The target is a bacterial carboxymuconolactone decarboxylase-like domain-containing protein.

Target sequence: MQRFTEAVEAQGLERSLVELVKIRASQVNGCAYCIDMHVLDAEAYGESHQRMHALAAWRETPFFTARERAALAYAEAATRLDHDEIDATLAVAQDHFTEDELVRLAWVVAMINTWNRVAISARATPGHHTPRARS

Starting minibinder: SEEEYERFLQLADELEIVVKFYLRNPNISPEDRKIAEKILEKVRELKKTSDPKEQLEIMKEIVELRQKLQ

Predicted structure:
């Protein structure tokens, strides 16, 4: 009987990392609606303006950890469907993520790419997102 | 057009997969679960619709619902 109580993995990936990955994939796809949403969510969770503004050029900065850089590299490769880069970036990511974390990262990237396509196709207008309050 | 119809059908299939995967997570809040279930209902409605104008309106509804998820 497989249950989500095996879900020590339900802790999943840290929220800060997930939001950075979502922002970066959205930048690569040019989804203004999703950039707006996830920048505001990241800010609400304490992400710095410096890191968010530098995210499009993350390789050229010392602002991101090795774990964050590995996730961002994978997110870019998988978003572009660059098969050779996917293999190369997964090889690096294995040093910074468990197997369960890599599966979750892959799903985060796939899910944000799907939402990017939905928002772009619907011609969604950014500027209306309010991060949900935390209790 | 035929191209628009095929594009929306492909996107609806992809979106259904993503929303079903989201709903399998037992740790989402009851509020977010209710929103995601409504999204799934709209995705299924989208798959039954062949009118491009109606398809676009359903997609806009889906985007608005997505706005409410954490």
């Amino acid at each position: 009987m497989q249950r989500f109580t095996e879900a020590v993995e339900a802790q999943g990936l840290e929220r800060s990392l997930v939001e950075l990955v979502k922002i970066r994939a959205s930048q690569v796809n040019g989804c203004a609606y999703c950039i707006d949403m996830h920048v505001l969510d990241a800010e609400a969770y304490g992400e710095s303006h410096q890191r968010m503004h530098a995210l499009a050029a993350w390789r050229e900065t010392p602002f991101f950890t090795a774990r964050e850089r590995a996730a961002l590299a994978y997110a870019e490769a998988a978003t572009r469907l660059d098969h050779d880069e996917i293999d190369a970036t997964l090889a690096v990511a294995q040093d910074h993520f468990t197997e369960d974390e890599l599966v979750r990262l892959a799903w985060v990237v796939a899910m944000i790419n799907t939402w990017n396509r939905v928002a772009i196709s619907a011609r969604a207008t950014p500027g209306h997102h309010t991060p949900r309050a935390r209790s | 057009s035929e191209e628009e119809y095929e594009r929306f059908l492909q996107l609806a299939d992809e979106l259904e997969i993503v929303v079903k995967f989201y709903l399998r997570n037992p740790n989402i809040s009851p509020e977010d679960r209710k929103i995601a279930e409504k999204i799934l209902e709209k995705v299924r409605e989208l798959k039954k619709t062949s009118d491009p104008k109606e398809q676009l309106e359903i997609m806009k509804e889906i985007v608005e619902l997505r706005q409410k998820l954490q």

All structures and effects on binding here are computed predictions, untested by experiment.

Would changing the binder's I to M at position 39 and V to T at position 63 improve on the starting design?

No, the prediction is a setback. Originally, I39 rests against target W115, while V63 meets target Y33 and V118. The variant cannot be placed reliably on the target, and neither change can be blamed alone. The starting design remains the incumbent.

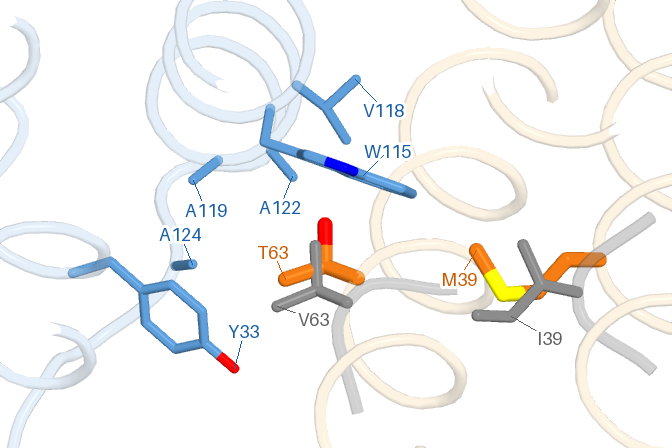
V to T at position 63 and I to M at position 39 near target Y33, W115 and V118, with old side chains gray, new ones orange and target residues blue. Dashes in these pictures mark polar contacts in a single prediction; only those that persist from model to model count as bonds in the text.

Is the variant with N to D at position 25 and K to Q at position 60 a stronger or weaker binder?

Stronger, by prediction, and both changes are kept. Loop position 25 has no lasting contact either way. Binder K60 only grazes target A122, whereas Q60 hydrogen-bonds to its backbone, and binder Y22 gains packing and a hydrogen bond with target W115. Either gain may contribute.

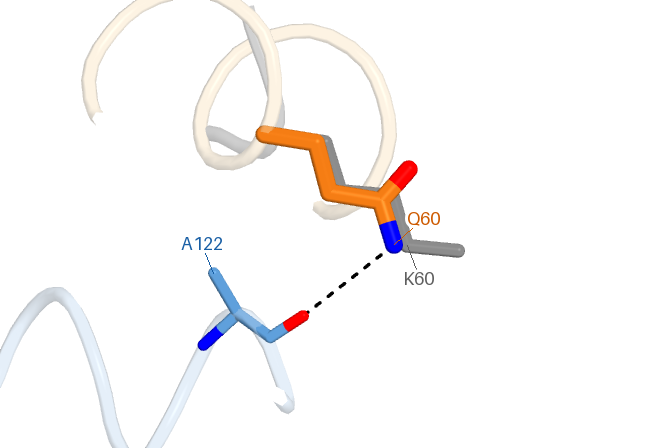
K to Q at position 60, beside target A122.

Does N to F at position 27 reduce the binder's hold?

No, the modeled hold is about the same, so the incumbent stays. Binder N27 brushes target E9 and A10, and the aromatic replacement finds no steady partner.

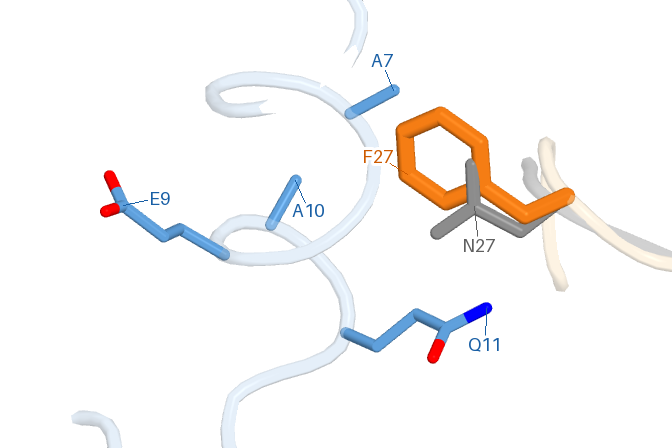
N to F at position 27, near target E9 and A10.

Tighter or looser binding after D to N at position 13 and F to Y at position 21?

Tighter, as computed, and both carry forward. Position 13 makes no steady contact, and either ring at position 21 lies against target W107 and M111. The contacts do not explain the gain.

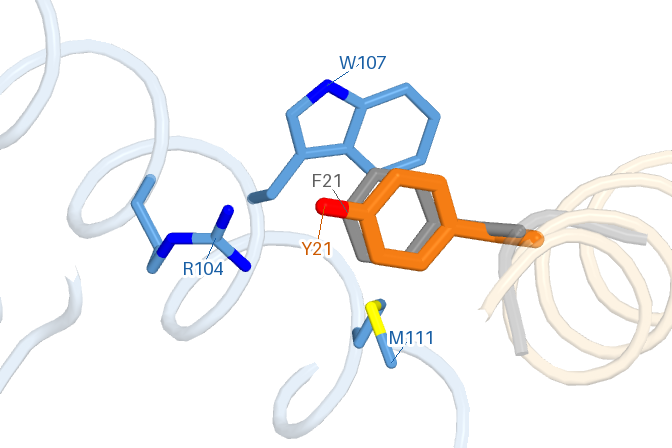
F to Y at position 21, with target R104, W107 and M111.

How does the variant with V to I at position 63 bind compared with the incumbent?

It is predicted to bind more tightly and takes over. In the incumbent, V63 on the third helix packs only against target Y33, but I63 also reaches target V118, A119 and A124. The extra carbon probably fills this nonpolar patch better, outweighing the loss of binder Q60's hydrogen bond.

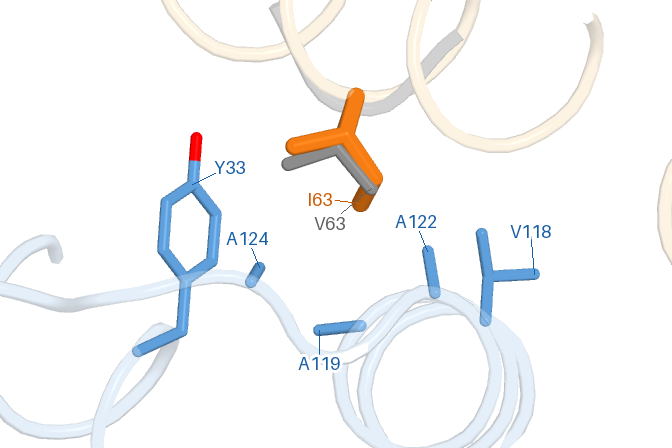
V to I at position 63, among target Y33, V118, A119 and A124.

How do E to Q at position 31 and Q to M at position 60 alter recognition of the target?

Predicted recognition worsens greatly, and both are dropped. Binder E31, on the second helix, forms a salt bridge with target R132 that neutral glutamine cannot keep. Position 60 skims target A122 either way. The missing charge is a plausible cause, though binder Y21, I63 and Q67 also lose contacts.

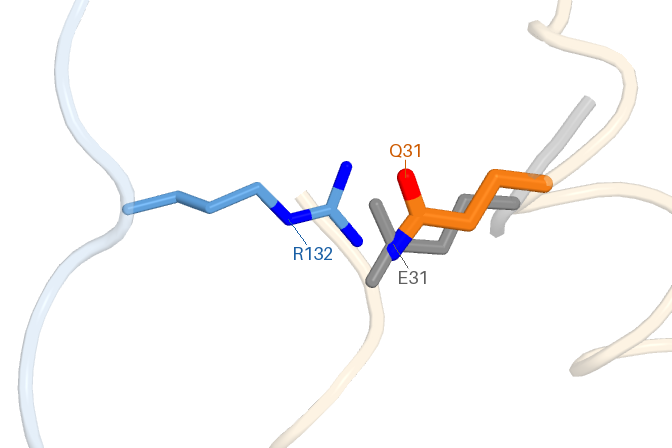
E to Q at position 31, beside target R132.

Would L to Y at position 11 and Y to F at position 21 improve on the incumbent?

No, a large setback is predicted. On the first helix, Y11 keeps L11's contact with target R117 but trades target V118 for packing and a hydrogen bond at S121. Position 21 keeps its partners. This trial alone cannot separate the changes, and neither is retained.

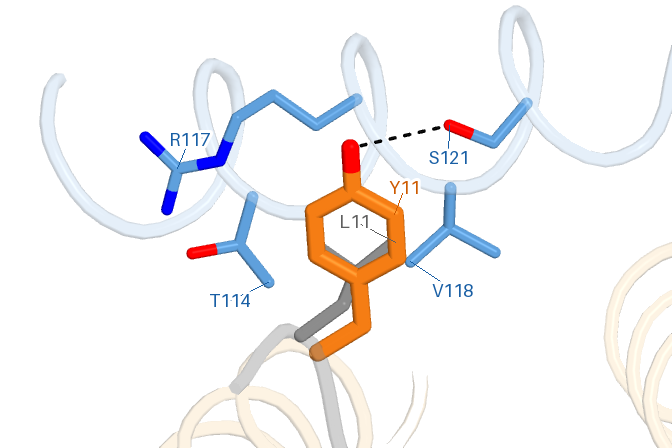
L to Y at position 11, near target R117, V118 and S121.

Do M to T at position 59 and Q to E at position 60 make a stronger or weaker binder?

Weaker, in the model, so the incumbent stands. Binder M59 lies against target V118 and A122, which the shorter threonine scarcely reaches, and E60 loses even Q60's faint touch on A122. Reduced nonpolar packing may be the cost.

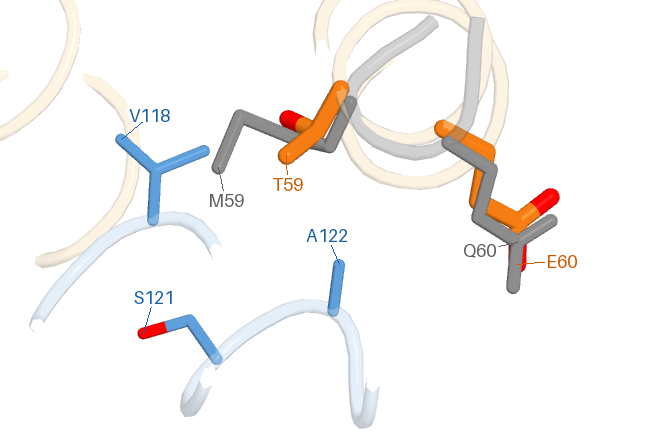
M to T at position 59 and Q to E at position 60, with target V118, S121 and A122.

Does N to F at position 27 reduce the present incumbent's hold?

Yes, the predicted hold is reduced, and the change is discarded. Binder N27 now hydrogen-bonds to target Q11. Phenylalanine gives that up to rest on target A10, while binder I63 loses target A124 and binder Q67 loses its bond to the target's H128 backbone. The same change was neutral earlier, perhaps because asparagine then had less to lose.

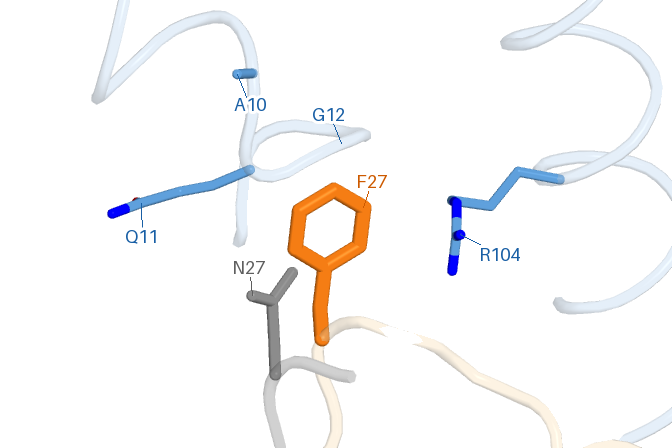
N to F at position 27, near target A10 and Q11.

Tighter or looser after L to H at position 56 and Q to W at position 60?

Neither, really, by prediction, so the incumbent remains. Histidine loses L56's packing against target A122, while tryptophan picks up target A124. The loss and gain may cancel.

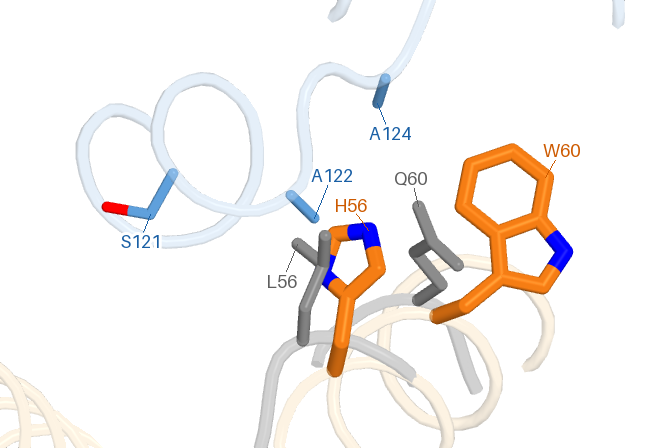
Q to W at position 60 and L to H at position 56, near target A122 and A124.

How does binding with M to L at position 59 compare with the incumbent's?

It is computed to be tighter, and leucine is adopted. L59 keeps target V118 and A122 and adds S121, and binder Q60 regains its bond to the A122 backbone. Branched, less flexible leucine seems to fit here while retaining the reach that threonine lacks.

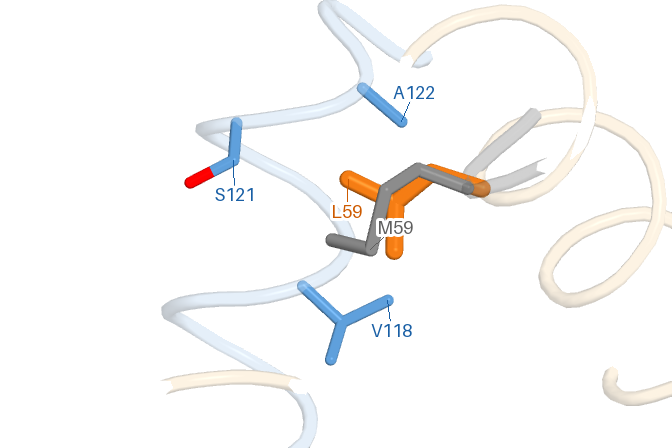
M to L at position 59, with target V118, S121 and A122.

What does I to L at position 39 do to recognition?

Modeled recognition worsens sharply, so isoleucine stays. Both isomers pack against target W115 from the second helix, and binder Y22 even gains contacts with that tryptophan. The contacts leave the drop unexplained, though where the side chain branches may matter.

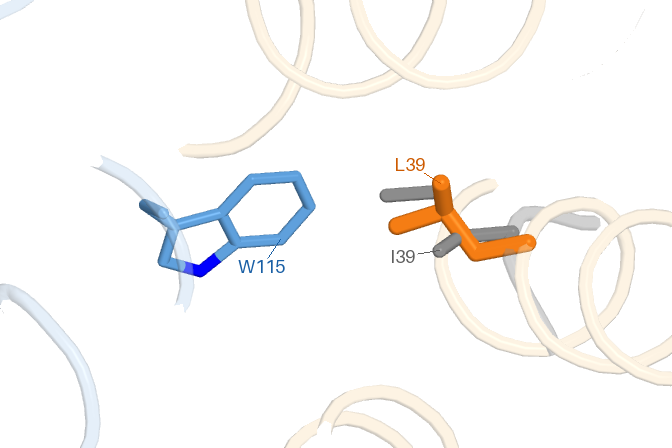
I to L at position 39, beside target W115.

Would L to Y at position 11, on its own, improve the incumbent?

No, it is a major predicted setback and is rejected. Tyrosine keeps target R117 and V118 this time and hydrogen-bonds to target S121, so losing V118 cannot account for both tyrosine results. The larger, more polar ring may simply suit this site poorly.

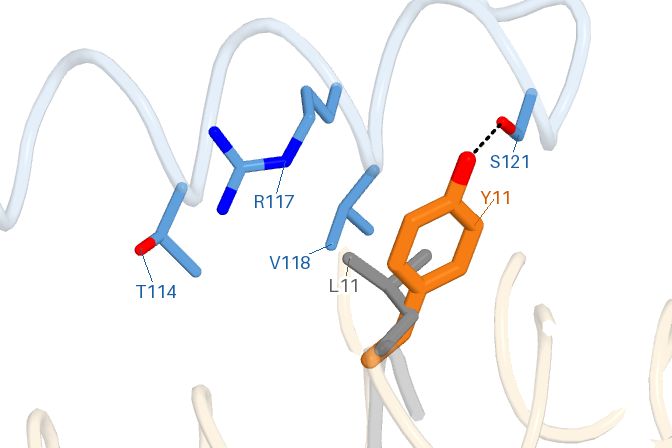
L to Y at position 11, among target T114, R117, V118 and S121.

Is the binder stronger or weaker with I to F at position 63 and R to K at position 66?

Much weaker, as modeled, and neither is kept. F63 retains isoleucine's partners and adds target A124. Binder R66, although close to the like-charged target K22, packs against target M37 and W115; lysine keeps only W115. Binder D32 also loses its salt bridge to target R132. Those losses or crowding by the ring could be responsible.

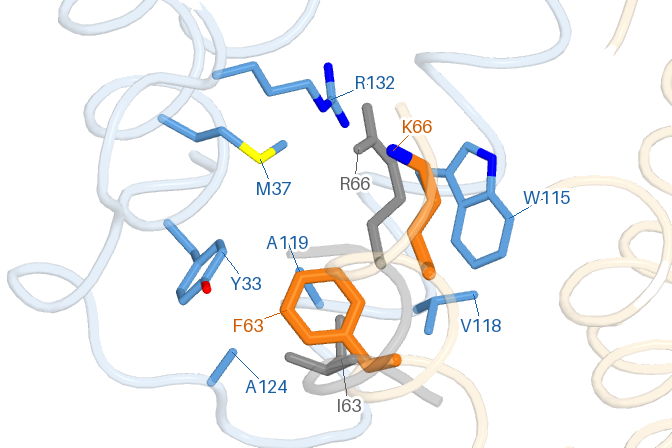
I to F at position 63 and R to K at position 66, with target Y33, M37, W115 and R132.

Do Y to E at position 21 and Q to Y at position 70 loosen the hold?

Yes, the expected hold is reduced, and the incumbent stays. E21 still meets target W107 and M111, but puts a charge against nonpolar side chains, and binder Y22 loses M111. At the binder's tip, Y70 adds packing with target R15 but forfeits a hydrogen bond to target R132. Either change could be costly.

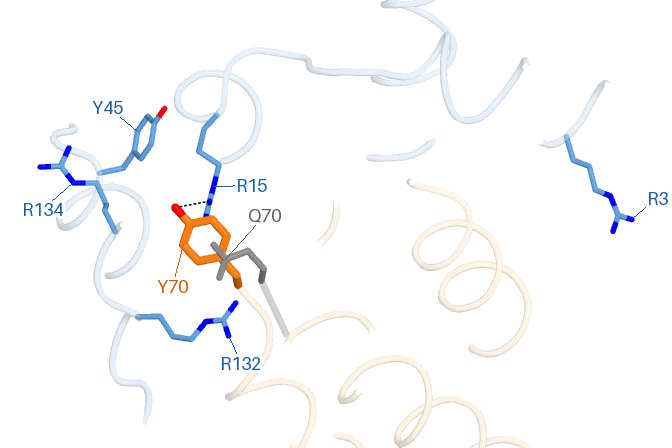
Q to Y at position 70, near target R15 and R132.

Tighter or looser binding after L to A at position 11?

Far looser, by prediction, so leucine remains. With alanine, the model finds no dependable bound arrangement. A methyl group is probably too short to replace leucine against target R117 and V118.

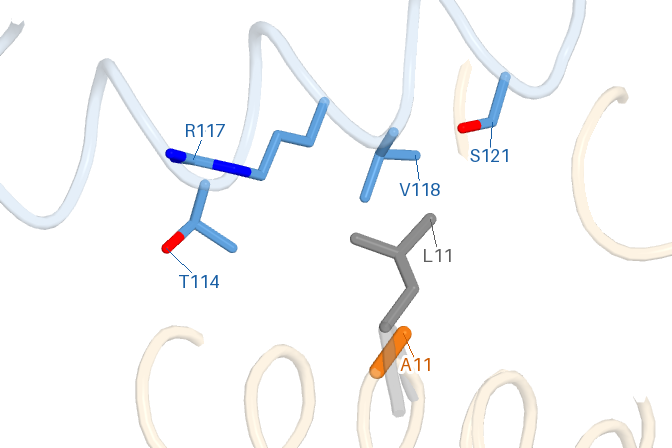
L to A at position 11, near target R117 and V118.

How does the variant with I to F at position 39 and R to S at position 66 compare with the incumbent?

It is predicted to bind far more weakly and is set aside. Both original residues lean on target W115, and the variant has no convincing placement. Disturbed packing around that tryptophan is a reasonable guess.

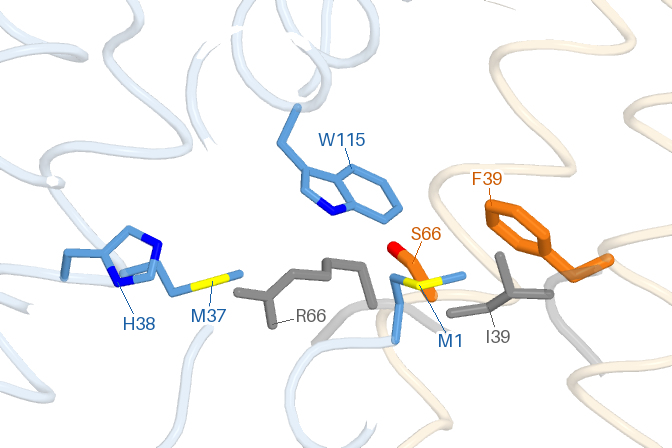
R to S at position 66 and I to F at position 39, with target M37, H38 and W115.

How do L to F at position 56 and Q to D at position 70 affect recognition?

Predicted recognition improves, and both are kept. F56 extends from target A122 to R123. D70 stays against target R132, where its negative charge may be welcome, although glutamine's hydrogen bond there disappears, as does binder Q60's to A122. Neither change can take sole credit.

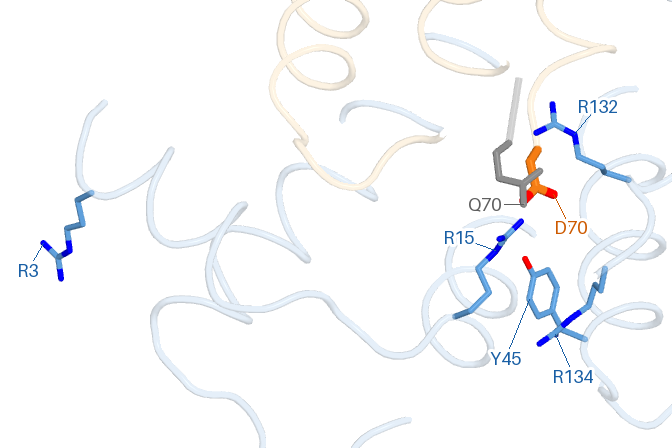
Q to D at position 70, near target R15, R132 and R134.

The best design overall, predicted to bind far better than the start, is: SEEEYERFLQLANELEIVVKYYLRDPNISPEDRKIAEKILEKVRELKKTSDPKEQFEILQEIIELRQKLD

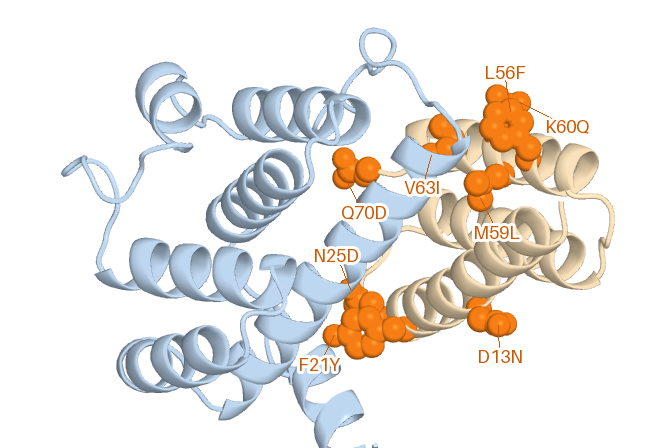
The final complex, with the target pale blue, the binder pale orange and side chains that differ from the start as orange spheres.

What does this target want from a binder?

The predictions favor closely fitted nonpolar side chains along the target's W107 to A124 stretch. Binder L11 sits by target R117, L59 by V118, S121 and A122, I63 between Y33 and V118, and I39 against W115, which binder R66 also covers. Aromatic binder Y21 faces target W107 and M111, while acidic binder E31 and D32 pair with target R132. The binder's N13, Y21, D25, F56, Q60 and D70 arrive in paired changes, so their individual value is uncertain.

The predictions disfavor alanine or tyrosine at binder position 11, even leucine at 39, and phenylalanine at 27 once asparagine is hydrogen-bonded there. Paired changes also caution against neutralizing 31, shortening 59, charging 21, replacing R66, or putting threonine or phenylalanine at 63. Side-chain fit appears to matter more than simply adding contacts or hydrogen bonds.